The target is a Nautiliaceae protein containing the N-terminal domain of the DNA replication/recombination mediator RecO: MRGFVLSTVRVRDEDLIVRILTRDEVISLYRFYGARHSYINVGYLIDFHIEESAKTTIKRLRHVTQIPFKFLFDMNKTLYFKEYIRLLNKHFTDVSKVDSFYYDSLLKLCENLHERDVKRAIIEHYVSLLEKEGRLHNDFVCFLCERKVEEKIALARSYLPAHEKCIMSSGFEREKLEVLFNEKKSILFSDEEIDRLWRILELGI

The starting design is an 80-residue minibinder: GLEEKEEKLRRIQEKVYGSGLDKGEAKYYYQYLETKVEALLLRARATDDPAEKEKLLQQIADVFTQIEDHIEEEEKKAAQ

Structure prediction before any mutation:
């Protein structure tokens, strides 16, 4: 079976607890001597086996092979992707069952990252995630005052729309956010505006 | 006052994130309310108008009530 490594936690001397996003689950597995293996790392897609035993409730991670992506040879893209995975891991706290969207859309993201600007691709994926979760407020009603935001739309955590003065933050042009939220395209934003969108994502999913 | 509200938010965050009450779809509503409190605190910290500050502190208290009701509801579900 395959899954994205969401986190690794070292236990004892060299063992790992590995948290993995599969197509339908978030699972934690024990890997004896896992700290010795460079192919078990946050953000990697791995092919693996689950070993169960009648003697213990601990499920083991076995027969691990890394499924590579071209973008992994780019250190900058790998850095930003790992940060997004850390945000996702926190988002999935105490989650066990998941919709196939998360695995399937991450796979598409990883397959295309080589050809894309990494922040833009991840921000577009994040907007799709918000929409999938029913959390995308593309009506642009301010989450504090509950009145429509007309021209400059500020974004709080989770891209919650607001008036600039309601959250004391500089906004974005409405038409740029309309294209991003409705069409999942970041093309209208400058690189500086993308950096601002990225910093808002870093507040949490 | 403002310091009291900031301290209360910190205690709520410790309870929610320390006890795992931020699970599933229920966590989205908590995060939405938390974001409201954080934005209102920022404005209350920045204003020099005592009347505006008092209004903002009351709005924060109202959101805290919503958070506490949400936590209580989730704790009842967990006890089932």

The binder lays its second helix across a site of mixed chemistry. At one end, the target offers the polar side chains of His91, Asp94, Glu133 and Arg135. In the middle is a hydrophobic patch of Phe143, Leu144 and Leu160, with Arg157 beside it, and at the far end lie Cys166, Ile167 and Met168.

Every structure and outcome here is a computed prediction, with no binding measurements behind it. Each design makes one swap in the reference, meaning the best binder so far.

What does swapping alanine 46 to leucine do to complex formation? It is predicted to be strongly disfavoured. The binder's Ala46 rests against the target's Met168, whereas the leucine version has no reliable placement on the target. A plausible reading is that there is room for a methyl group here but not for a longer, branched side chain. Alanine stays.

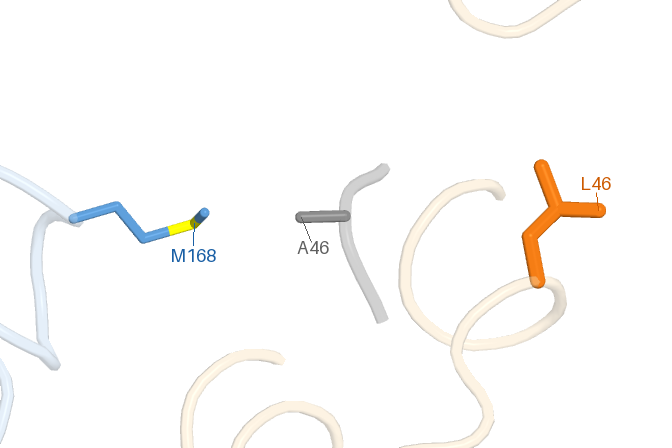
Alanine 46 to leucine, overlaid on the reference pose near target Met168, with the old side chain in gray, the new one in orange and target residues in blue. The close-ups each come from a single predicted structure, whose polar contacts are dashed; the text goes by what most predictions agree on, which may be fewer bonds.

Would the threonine 35 to alanine design bind less well than the reference? No, it is expected to bind about as well. Thr35 touches the target's Phe143 and Leu160, and alanine reaches only Phe143. Meanwhile, the binder's Glu38 gains a salt bridge to target Arg157, which may offset the lost packing. A tie leaves the reference unchanged.

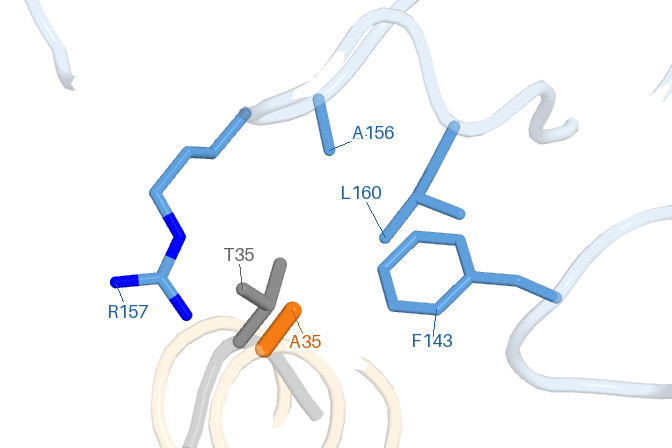
Threonine 35 to alanine, with target Phe143, Ala156, Arg157 and Leu160.

If we swap lysine 27 to arginine, does binding go down? No, predicted binding holds steady. Both side chains are long and positive, and both donate a hydrogen bond to the backbone of target His91. Lysine's packing against that histidine disappears, but so does a close approach of like charges between binder Asp22 and target Asp94. These effects may cancel, and lysine is retained.

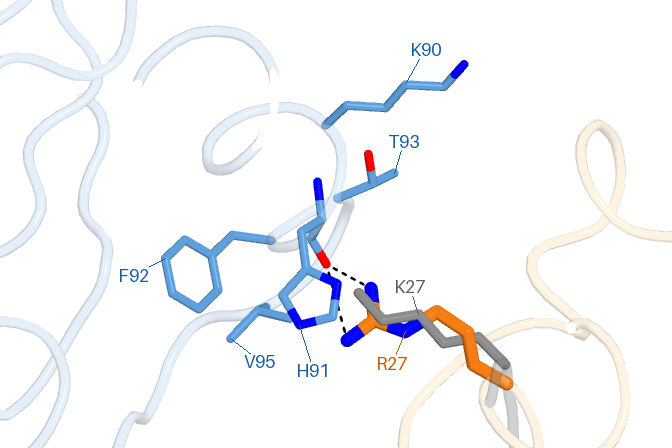
Lysine 27 to arginine, beside target His91 and its neighbours.

How does complex formation respond to swapping arginine 43 to phenylalanine? It is computed to be much less favourable. Arg43 lies against the target's Cys166 and Met168, and with phenylalanine no convincing bound arrangement emerges. Arginine's flexible chain can probably follow this surface in a way that a rigid ring cannot. The swap is dropped.

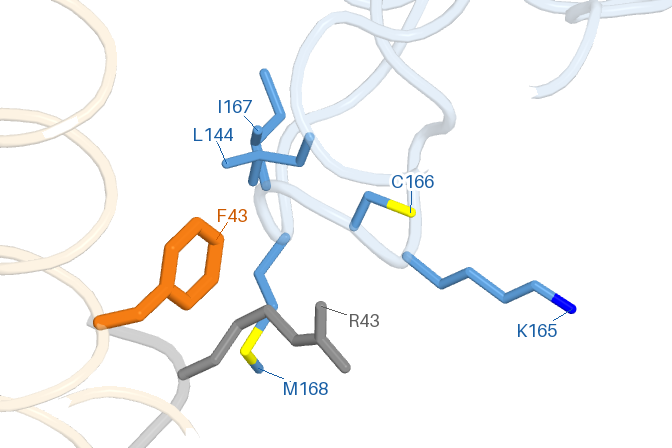
Arginine 43 to phenylalanine, with target Leu144 and Lys165 through Met168.

Would changing leucine 40 to phenylalanine weaken binding? No, this design is predicted to bind better. Old and new side chains both sit against the target's Leu144, so the contacts alone do not explain the gain. Perhaps the broad ring covers that hydrophobic side chain more fully. The design with Phe40 becomes the reference.

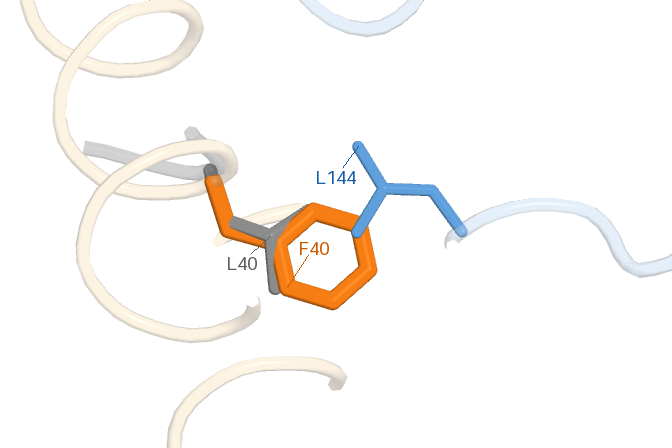
Leucine 40 to phenylalanine, next to target Leu144.

If we introduce alanine 39 to tryptophan, does binding drop? Yes, predicted binding drops sharply. Ala39 nestles against target Leu144, while tryptophan also reaches Phe143, Ala156 and Ile167. However, the binder's Arg43 loses its contact with target Met168. The bulky ring may be wedging the helix out of position, so touching more residues need not mean fitting better. Alanine remains.

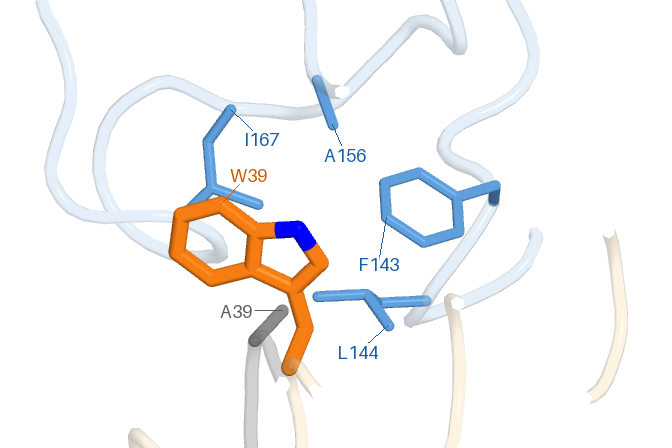
Alanine 39 to tryptophan, among target Phe143, Leu144, Ala156 and Ile167.

What happens to complex formation on swapping alanine 39 to lysine? It is predicted to be heavily disfavoured. Where alanine meets target Leu144, lysine leaves the binder without a dependable docked position. It brings both length and charge to a hydrophobic spot, and either could be responsible. The reference keeps Ala39.

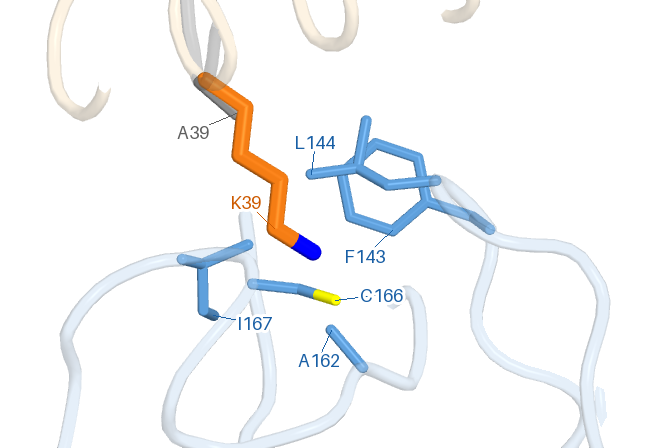
Alanine 39 to lysine, overlaid on the reference pose near target Phe143, Leu144, Cys166 and Ile167.

Would the glutamate 34 to glutamine design bind less well? No, about as well, according to the prediction. Glu34 forms a salt bridge with target Arg157, while neutral glutamine finds no lasting partner. In this reference the bridge appears dispensable, perhaps because water competes for the charged groups. Glutamate stays in place.

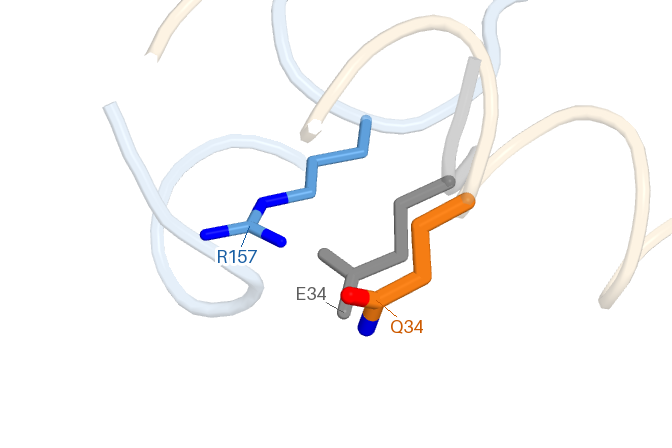
Glutamate 34 to glutamine, with target Arg157.

Does binding fall if we swap tyrosine 32 to valine? No, it is modelled as holding level. Tyr32 spans the target's Phe143 and Leu160, and the smaller valine keeps only Leu160. A modest hydrophobic contact seems to be enough here, although it offers no advantage and tyrosine is kept.

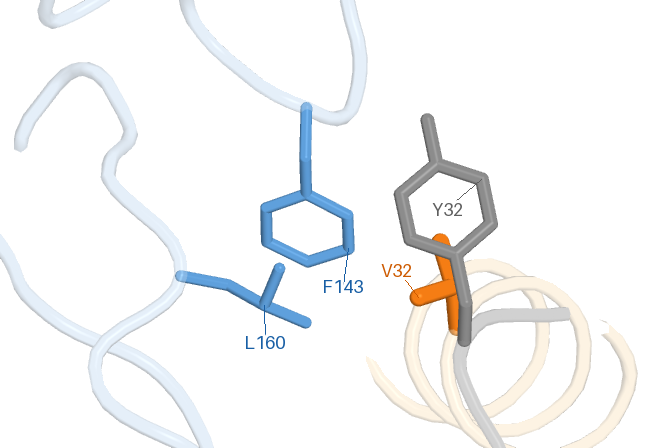
Tyrosine 32 to valine, with target Phe143 and Leu160.

How does swapping lysine 36 to tyrosine affect complex formation? The complex is predicted to be far less favoured. In the reference, Lys36 lays its carbon chain along target Phe143 and Leu144 and pairs its charged tip with Glu146. The tyrosine design cannot be placed with confidence. Tyrosine cannot make that salt bridge, and its ring may also fit poorly, so lysine stays.

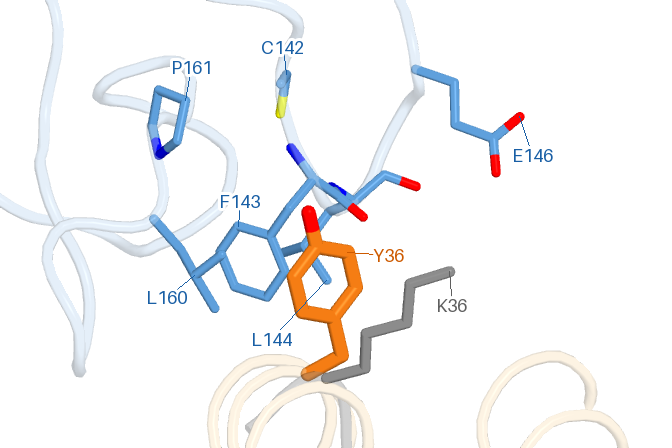
Lysine 36 to tyrosine, overlaid on the reference pose near target Phe143, Leu144, Glu146 and Leu160.

Would the alanine 39 to threonine design bind less well than the reference? Yes, it is expected to bind far less well. Alanine's contact with target Leu144 gives way to an uncertain binding position, and the swap is discarded. Threonine is only a little larger, yet it shares the fate of tryptophan and lysine. Since their chemistries differ so much, lack of space is the likeliest common cause.

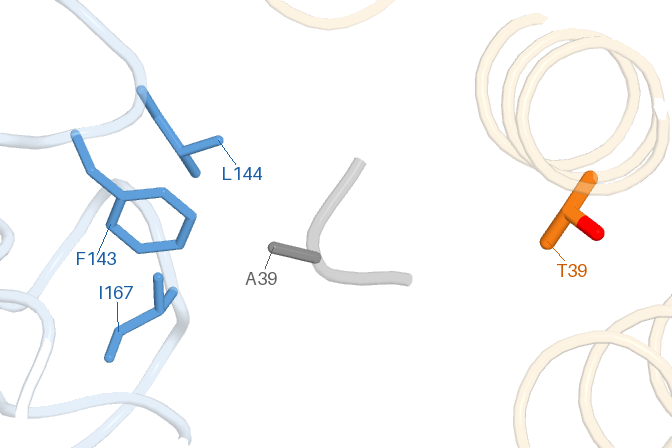
Alanine 39 to threonine, overlaid on the reference pose near target Phe143, Leu144 and Ile167.

If we change tyrosine 28 to glutamine, does binding go down? No, computed binding stays about the same. Tyr28 leans on the target's His91, Glu133 and Arg135 and hydrogen bonds to Glu133. Glutamine preserves that bond and the contact with Arg135, which apparently suffices without the ring. The reference is unchanged.

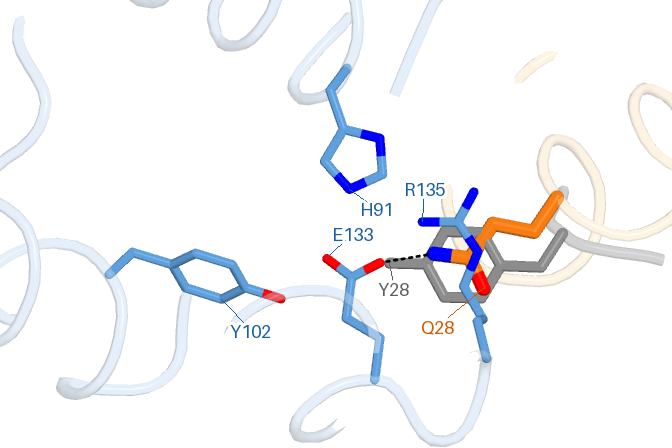
Tyrosine 28 to glutamine, with target His91, Tyr102, Glu133 and Arg135.

What does swapping leucine 42 to lysine mean for complex formation? It is predicted to be favoured. Leu42 simply rests on target Met168. Lysine keeps that contact and adds hydrogen bonds to the backbone of Ile167 and Met168. This edge of the site seems to suit a carbon chain ending in a donor for backbone carbonyls. Lys42 joins Phe40 in the reference.

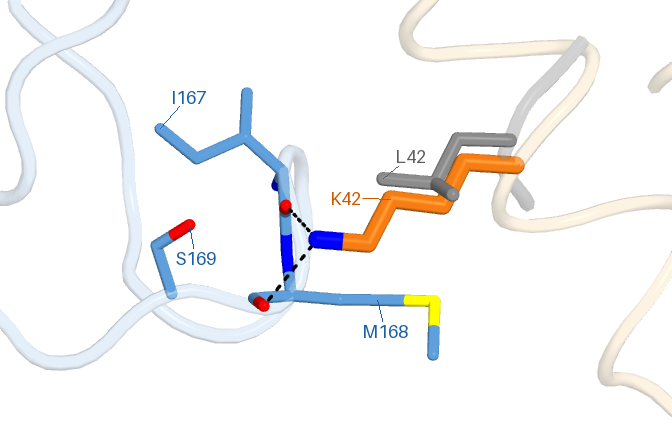
Leucine 42 to lysine, with target Ile167, Met168 and Ser169.

Would swapping threonine 35 to isoleucine make for a weaker binder? No, the prediction is for a stronger one. Isoleucine keeps threonine's contacts with target Phe143 and Leu160 and extends to Arg157. Farther away, the backbone of binder Gly18, Ser19 and Gly20 gains hydrogen bonds to target Asp94, while binder Tyr28 loses one to target His91.

Alanine at this position makes little difference, so threonine may be leaving space unused that a larger hydrophobic side chain can fill. The new loop contacts could contribute too. Ile35 is carried into the reference.

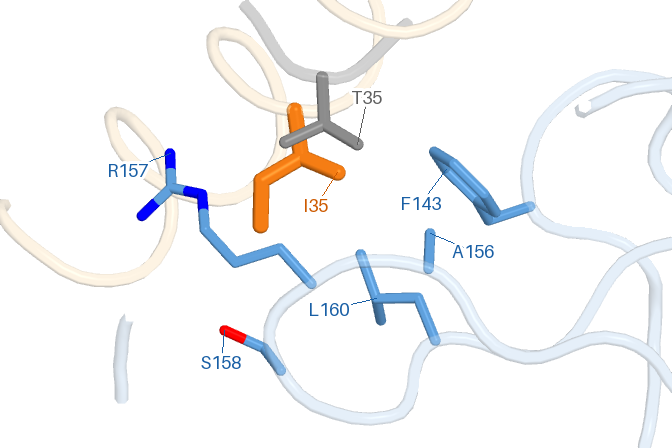
Threonine 35 to isoleucine, with target Phe143, Ala156, Arg157, Ser158 and Leu160.

Does binding slip if we introduce glutamate 25 to arginine? No, it is predicted to hold steady. Glu25 has no consistent contact with the target, and arginine only grazes the target's Glu133. The position is probably too peripheral for even a charge reversal to matter, and the swap is not kept.

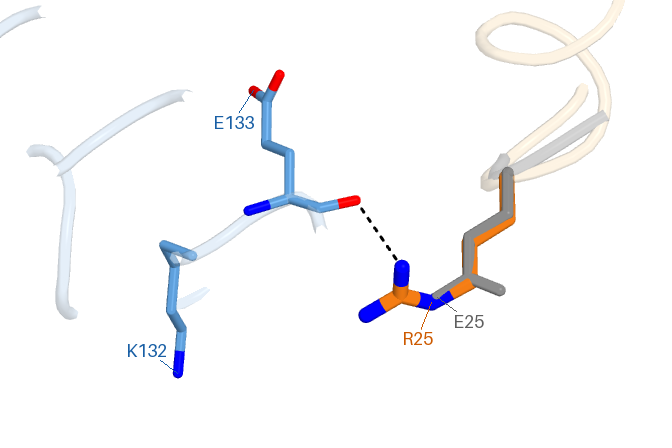
Glutamate 25 to arginine, near target Lys132 and Glu133.

What does glutamate 34 to glutamine do to complex formation in the current reference? Here it is predicted to be disfavoured. The salt bridge to target Arg157 dwindles to a faint touch, and the binder's Gly18, Ser19 and Gly20 lose their hydrogen bonds to target Asp94. The earlier reference, which tolerates this swap, has no such loop bonds to lose. Glu34 may now help hold the binder in a position that allows them, and it stays.

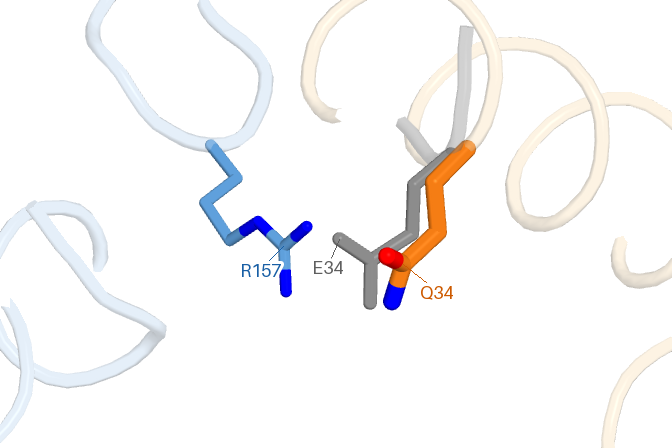
Glutamate 34 to glutamine, beside target Arg157.

Would the tyrosine 28 to phenylalanine design bind less well? No, its modelled binding is about equal. Removing the hydroxyl costs the hydrogen bond to target Glu133, but the ring still lies against Glu133 and Arg135 and now meets His91. Together with the glutamine result, this suggests that either hydrogen bonding or ring packing can serve here. Tyrosine remains.

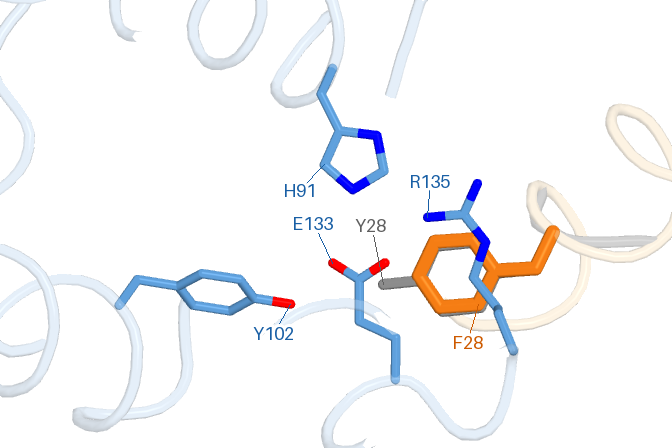
Tyrosine 28 to phenylalanine, with target His91, Tyr102, Glu133 and Arg135.

The best design overall combines leucine 40 to phenylalanine, leucine 42 to lysine and threonine 35 to isoleucine: GLEEKEEKLRRIQEKVYGSGLDKGEAKYYYQYLEIKVEAFLKRARATDDPAEKEKLLQQIADVFTQIEDHIEEEEKKAAQ

It is predicted to bind far better than the starting design, and its interface is modelled with confidence.

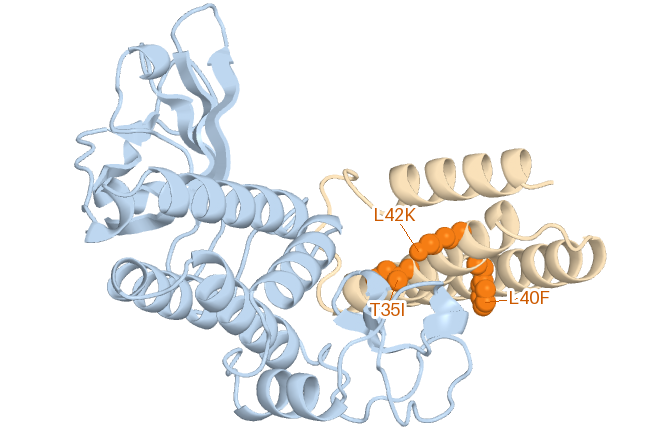
The whole final complex, with the target in pale blue, the binder in pale orange and the side chains that differ from the start as orange spheres.

Against this target, the predictions favour a helix that fits closely over Phe143, Leu144 and Leu160. On the binder, that means a larger hydrophobic residue such as isoleucine at 35, an aromatic ring at 40 and a tiny alanine at 39. Around that core they favour long, flexible, positive side chains: Lys36 along the hydrophobic patch, Lys42 reaching the target's backbone at Ile167 and Met168, and Arg43 against target Cys166 and Met168. An acidic residue at binder position 34, paired with target Arg157, is preferred once the binder's loop engages target Asp94.

Binder positions 25, 27, 28 and 32 tolerate the swaps tried. The changes to avoid, on these predictions, are enlarging the binder's Ala39 or Ala46 and putting rigid aromatic rings in place of its Lys36 or Arg43.